A phenylalanine on a helix of the target, an ABM domain-containing protein from Actinomycetes, joins nearby proline, isoleucine and valine side chains in a nonpolar patch beside a strand. A 94-residue minibinder lays its third helix across this site. All structures and binding outcomes here come from prediction, and none from measurement.

Target: MSTTIEYVRFACADPEQLTAHRSRLVTLLRERYGSDFLGAHLARYEDGSLIDLILWASPEAAARAAKEMPGDPAAGEFFRLIGEVHEMRHAEVLHSTQQ

Starting binder: MSERERLERIIELLERYAENPDDPESRRIAEEVVEALRPRRRGERVKGPLFEVAPSENPAISYYYNRAILAFRRGDRERLRVIIEALRKVAEKL

In silico complex, binder last:
Amino acid sequence: MSTTIEYVRFACADPEQLTAHRSRLVTLLRERYGSDFLGAHLARYEDGSLIDLILWASPEAAARAAKEMPGDPAAGEFFRLIGEVHEMRHAEVLHSTQQ
Amino acid sequence: MSERERLERIIELLERYAENPDDPESRRIAEEVVEALRPRRRGERVKGPLFEVAPSENPAISYYYNRAILAFRRGDRERLRVIIEALRKVAEKL
């Protein structure tokens, strides 16, 4: 079992609204997944595309969340704002200076 | 056609491709479905649809359509099957 990064790069026409709903999404992730959810960063490239980086305690936790979260009505406002998905990948953390 | 019926039809066509990726007709149909599901750019016109395929107002469906488009473009059949199953579960609740 190893710490896993979920990486999603996507288009969003309204990044301010996306960010406004982000705090609720993070609260929901913590409530639903507890210690399996380790943290998250929402970031933007210079071309305007967005990255959601989510740290999971295991690849199994990441896979479960990817399956369950888009269908959670409490997350609907966040997912409504996600447009084209350019990349979605999981990566094993081999080294970290923060936990 | 109801949203459930439309979703079930899209699922069927994508699954046909996922199970038979070397069949040119299944691939061609899946390409048409994927193009119909693609978010439109401003001013872009929609050309004659294969059937009444369109983006969805349901956030879960819309997100999974975007994931399915990516999986198809990458040729990632395992990912596409996972997405089809997720869409099927959404369809059951419609």
């Amino acid at each position: 079992m190893s710490t896993t990064i979920e990486y999603v790069r996507f288009a969003c026409a309204d990044p301010e609204q996306l960010t406004a709903h982000r705090s609720r999404l993070v609260t929901l992730l913590r409530e639903r997944y507890g210690s399996d959810f380790l943290g998250a960063h929402l970031a933007r490239y210079e071309d305007g595309s967005l990255i959601d980086l989510i740290l999971w305690a295991s690849p199994e936790a990441a896979a479960r969340a990817a399956k369950e979260m888009p269908g959670d009505p409490a997350a609907g406002e966040f997912f409504r704002l996600i447009g084209e998905v350019h990349e979605m990948r999981h990566a094993e953390v081999l080294h970290s200076t923060q936990q | 056609m109801s949203e459930r019926e439309r979703l079930e039809r899209i699922i069927e066509l994508l699954e046909r491709y996922a199970e038979n990726p070397d069949d040119p007709e299944s691939r061609r149909i899946a390409e048409e479905v994927v193009e119909a599901l693609r978010p439109r750019r401003r001013g872009e016109r929609v050309k004659g649809p294969l059937f009444e395929v369109a983006p969805s107002e349901n956030p879960a469906i819309s997100y999974y359509y975007n994931r399915a488009i990516l999986a198809f473009r990458r040729g990632d059949r395992e990912r596409l099957r996972v997405i089809i199953e997720a869409l099927r579960k959404v369809a059951e609740k419609l």

Each mutant is built on the current lead, the best design so far, and its mutations carry forward only if it takes that place.

## Arg67Leu

Binder Arg67, in helix 3, rests against target Met88. Modelled with the target, the Arg67Leu mutant seems the stronger binder and becomes the current lead. Leucine keeps Met88 and adds target Val85, probably suiting these nonpolar neighbours better than a charged side chain does.

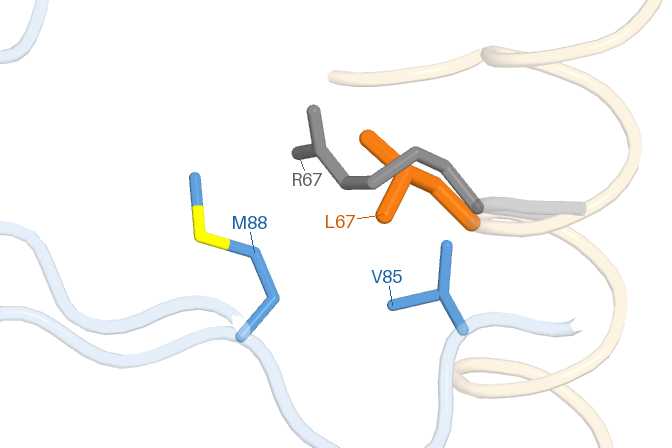
Arg67Leu, with the old side chain gray, the new one orange, and target Val85 and Met88 blue. Here and below, any dashes link polar atoms that lie close in one sampled model; the text follows the consensus of the predictions, so the two can differ.

## Tyr63Gln and Tyr64Ser

In helix 3, Tyr63 nestles among target Pro70, Phe79, Ile82 and Val85, while Tyr64 touches Pro70 and hydrogen-bonds to the target backbone at Ala66 and Lys67. Replacing both presumably makes the binder far inferior to the current lead. No reliable pose emerges, plausibly because smaller polar residues cannot cover the patch, though the mutations' effects are inseparable here.

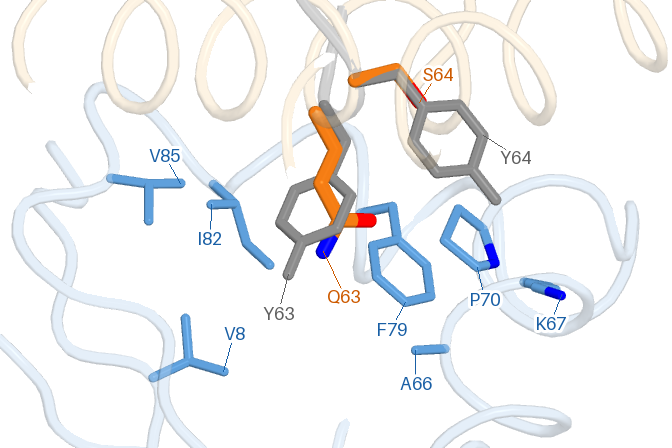
Tyr63Gln and Tyr64Ser laid onto the earlier pose, near target Lys67, Pro70 and Phe79.

## Ala60Trp

Ala60, early in helix 3, touches target Pro70. With tryptophan there, predicted affinity roughly matches the current lead, so alanine stays. The ring reaches target Met69 through Asp72, Ala75 and Phe79, and hydrogen-bonds to Asp72's backbone. However, binder Tyr63 loses target Pro70 and Tyr64 loses its bond to target Lys67, which may cancel the gain.

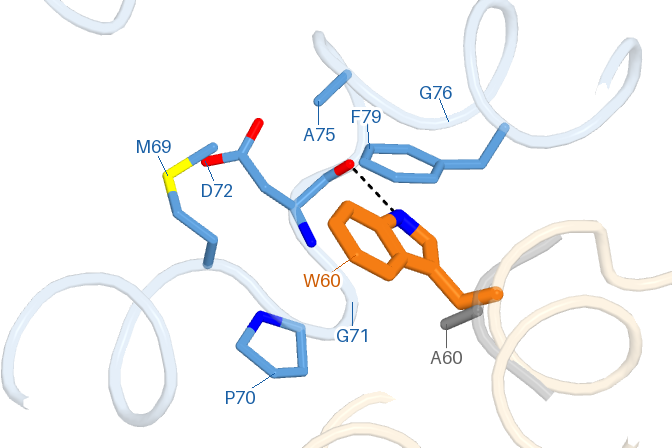
Ala60Trp among target Met69, Pro70, Asp72 and Phe79.

## Ala86Gly and Lys89Arg

Neither Ala86 nor Lys89, both in binder helix 4, steadily contacts the target. The double mutant is predicted to be the stronger binder and becomes the current lead. Binder Arg89 lies against target Lys67 and forms a salt bridge with Glu68, while Gly86 only grazes Lys67. The charge pairing could explain the gain, but neither mutation is tested alone.

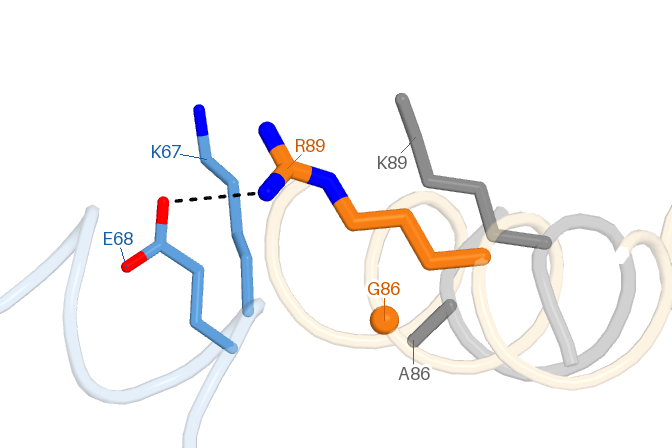
Lys89Arg and Ala86Gly beside target Lys67 and Glu68.

## Glu85Trp

Glu85, in helix 4, leans on target Lys67. Computed affinity after Glu85Trp is sharply reduced, and glutamate stays. Tryptophan still touches Lys67, but binder Ala60 loses target Pro70 and Tyr64 loses its bond to target Ala66. An acid probably complements the lysine better than a bulky neutral ring.

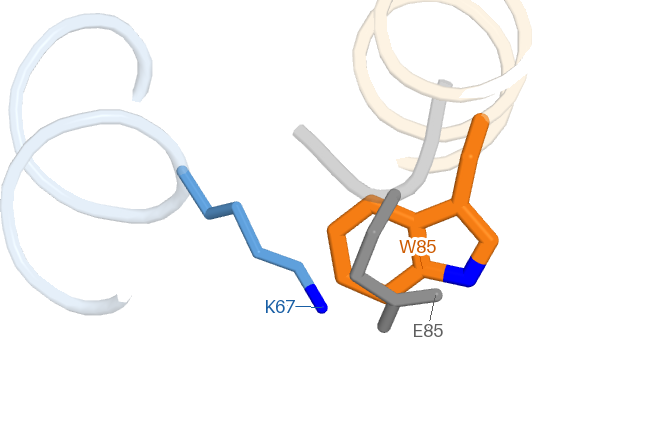
Glu85Trp beside target Lys67.

## Tyr63Gln

Binder Tyr63, which contacts target Pro70, Phe79, Ile82 and Val85, now changes alone. Expected affinity is far lower than the current lead's, so the mutation is dropped. The binder has no dependable placement even with Tyr64 intact, suggesting that the ring at 63 anchors it on the nonpolar patch.

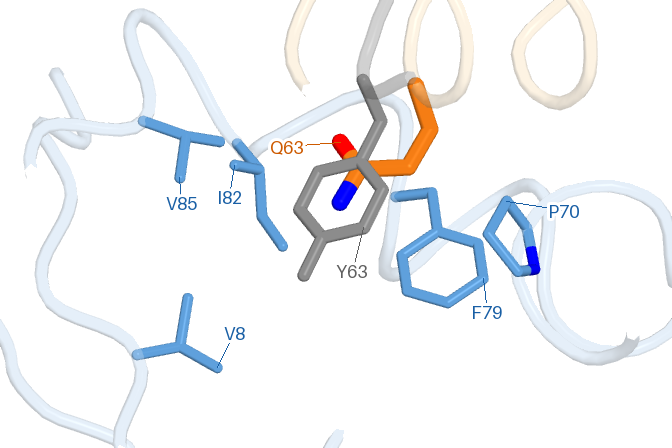
Tyr63Gln with target Val8, Pro70, Phe79, Ile82 and Val85.

## Asn66Ile and Leu70Ile

In helix 3, Asn66 touches target Val85, and Leu70 lies along Val85, His86 and Glu87. With isoleucine at both positions, the modelled binder appears much weaker and is set aside. Its pose is uncertain. Isoleucine branches close to the backbone and may fit poorly here, but either mutation could be responsible.

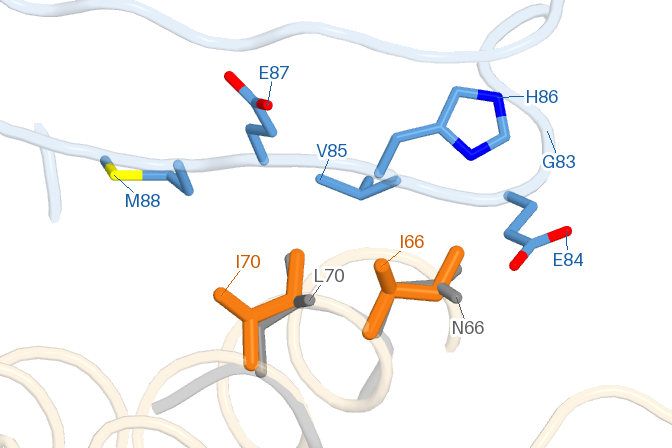
Asn66Ile and Leu70Ile laid onto the earlier pose, along target Gly83 through Met88.

## Leu70Ala and Arg79Lys

Binder Leu70 spans target Val85 to Glu87, while Arg79, in helix 4, touches target Met88 and hydrogen-bonds to His90. Together, these mutations are predicted to give a superior binder, which becomes the current lead. Ala70 retains only Val85, and Lys79 lies along target Met88, Arg89 and His90. Less bulk may let the helices settle against the strand, though the contacts offer no clear explanation or way to divide the credit.

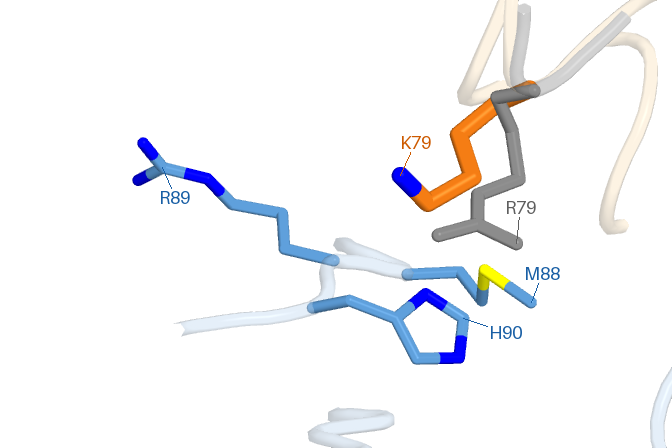
Arg79Lys against target Met88, Arg89 and His90.

## Ala71Gly and Glu85Ala

Ala71, in helix 3, has no lasting target contact, while binder Glu85 meets target Lys67. Predicted affinity decreases for this mutant, and the current lead stands. Ala85 still touches Lys67, but binder Arg89 loses its salt bridge to target Glu68. Removing the acid may disturb this charged cluster, or glycine may loosen the helix.

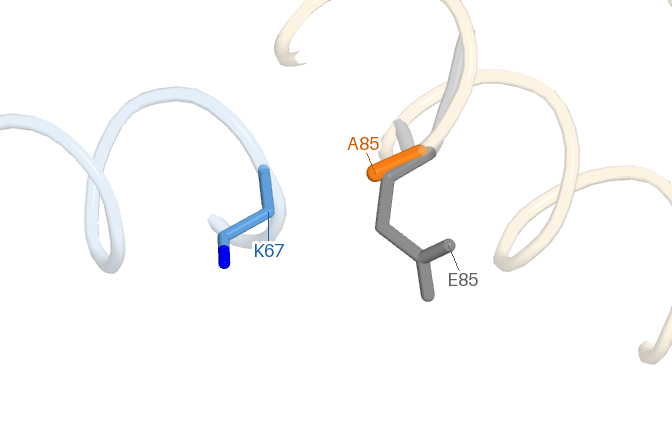
Glu85Ala beside target Lys67.

## Ala70Ser

Binder Ala70 sits against target Val85. Versus the current lead, the serine mutant is predicted to bind more weakly and is not kept. Serine holds Val85 and adds a hydrogen bond to the backbone of target His86. That bond may not repay the cost of stripping water from the hydroxyl.

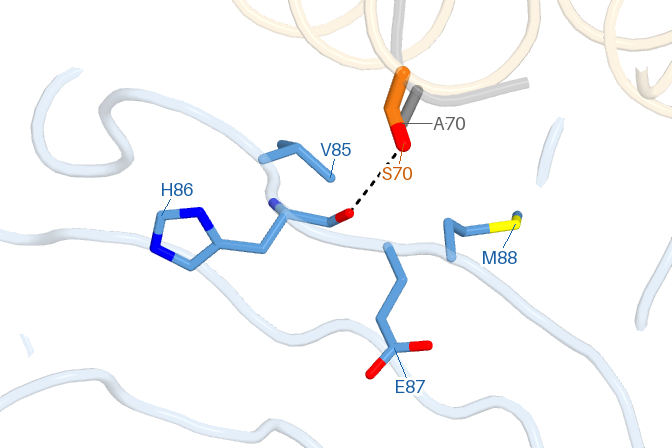
Ala70Ser along target Val85 through Met88.

## Leu67Ile

Binder Leu67 contacts target Val85 and Met88. Computed affinity after Leu67Ile is essentially unchanged, so leucine remains. Isoleucine meets the same partners, suggesting that nonpolar character matters more here than exact branching.

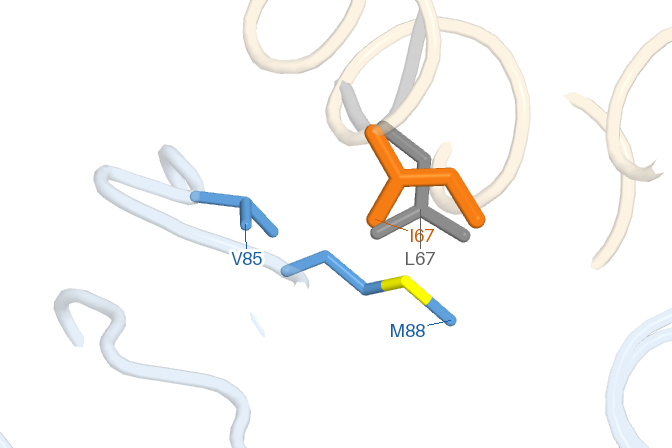
Leu67Ile against target Val85 and Met88.

## Asn66Val and Val82Trp

Binder Asn66 touches target Val85 and hydrogen-bonds to Gly83's backbone, while Val82, in helix 4, meets target Lys67. Expected affinity is far lower, and neither mutation is kept. The binder adopts a different pose, with Val66 on target Pro70 and Phe79, and Trp82 on target Gly83 and Glu84. The lost hydrogen bond or the added bulk could disfavor the earlier arrangement.

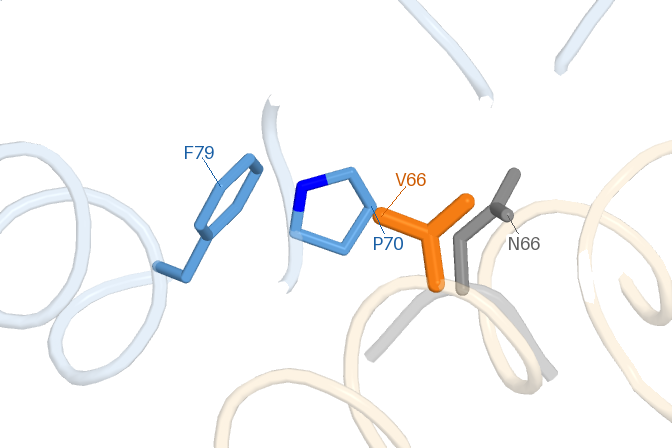
Asn66Val near target Pro70 and Phe79, with the old binder laid onto the new pose.

## Arg74Gln and Arg89Tyr

Arg74, in helix 3, touches target Arg89 despite their like charges. The binder's own Arg89 similarly meets target Lys67, but also pairs with Glu68. The modelled double mutant seems a weaker binder, leaving the current lead in place. Gln74 hydrogen-bonds to target Met88's backbone and Tyr89 keeps Lys67, but binder Val82 and Glu85 lose that lysine. Losing the salt bridge may outweigh any relief from repulsion.

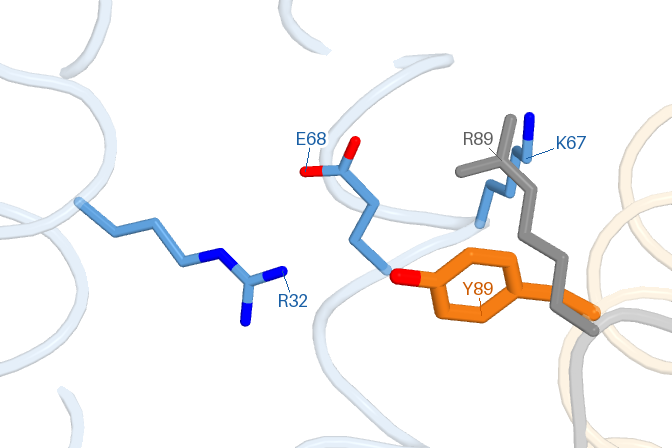
Arg89Tyr with target Arg32, Lys67 and Glu68.

## Pro59Phe

Pro59, early in helix 3, tucks against target Gly76, Phe79 and Arg80. Phenylalanine is predicted to make the binder far inferior, so proline stays. No convincing pose is found, perhaps because the larger ring cannot reproduce proline's close fit or its backbone constraint.

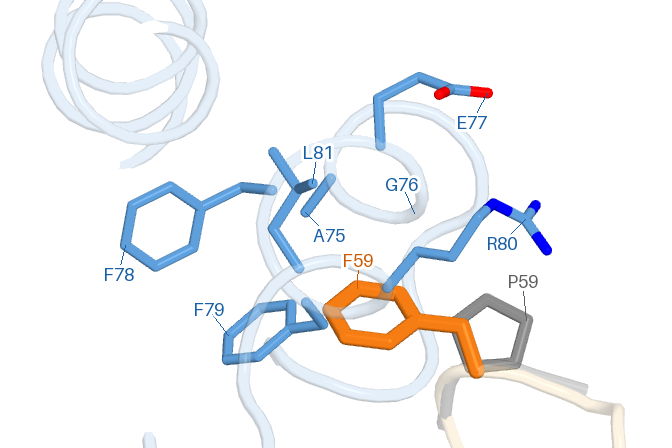
Pro59Phe laid onto the earlier pose, near target Gly76, Phe79 and Arg80.

## Ala60Val and Gly86Asp

Binder Ala60 only brushes target Pro70 and Gly71, and binder Gly86 skims target Lys67. Computed affinity falls relative to the current lead, and both mutations are dropped. The pose changes, putting Val60 on target Val85 and Glu87, with Asp86 just reaching target Gly83 and Glu84. Either larger side chain might crowd the earlier arrangement, although tolerance of tryptophan at 60 argues against size alone there.

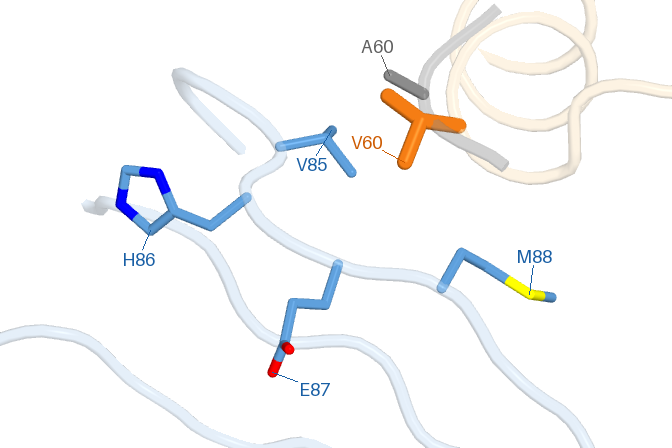
Ala60Val near target Val85 and Glu87, with the old binder laid onto the new pose.

## Pro59Gly and Val82Arg

Binder Pro59 fits against target Gly76, Phe79 and Arg80, and binder Val82 against target Lys67. This mutant is expected to be much the weaker binder and is not kept. It cannot be placed reliably. Glycine gives up proline's surface and rigidity, while arginine brings positive charge toward a lysine, and either could contribute.

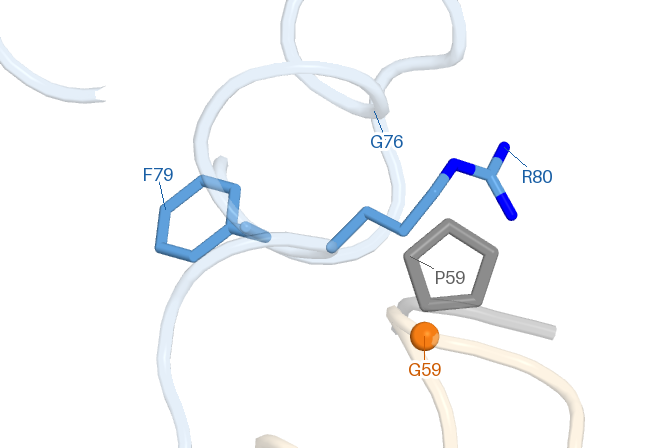
Pro59Gly laid onto the earlier pose, near target Gly76, Phe79 and Arg80.

## What the target wants

The best design of the series carries Arg67Leu, Leu70Ala, Arg79Lys, Ala86Gly and Lys89Arg. It is predicted to bind far better than the start, through a confidently modelled interface.

Final binder: MSERERLERIIELLERYAENPDDPESRRIAEEVVEALRPRRRGERVKGPLFEVAPSENPAISYYYNLAIAAFRRGDREKLRVIIEGLRRVAEKL

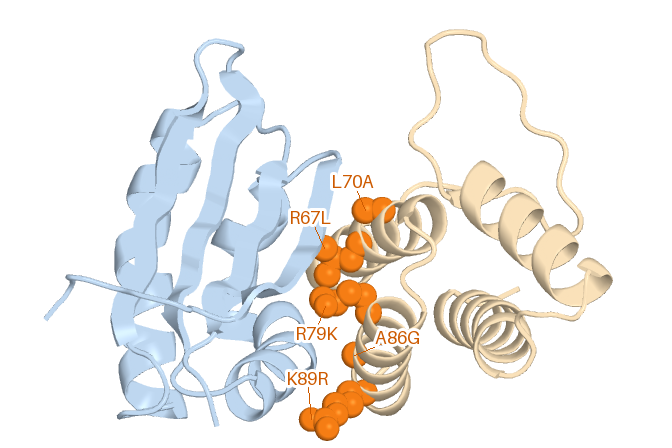
The whole final complex, with the target pale blue, the binder pale orange, and side chains that differ from the start as orange spheres.

The predictions favor a closely fitted, largely nonpolar face on helix 3: proline at 59 against target Gly76 and Phe79, tyrosine at 63 on Pro70, Phe79 and Ile82, and leucine or isoleucine at 67 against Val85 and Met88. At binder position 70, alanine is preferred to serine. Binder Tyr64 and Asn66 supply hydrogen bonds to the target backbone, though neither is tested alone.

On helix 4, the favored combination places Lys79 along the target strand, Val82, Glu85 and Gly86 around target Lys67, and Arg89 within reach of target Glu68. Most of that evidence comes from paired mutations.

The predictions argue against replacing binder Pro59, trading Tyr63 for a smaller polar residue, or putting a bulky neutral ring at 85. They also caution against adding contacts for their own sake, since a broader footprint or an extra hydrogen bond need not raise predicted affinity.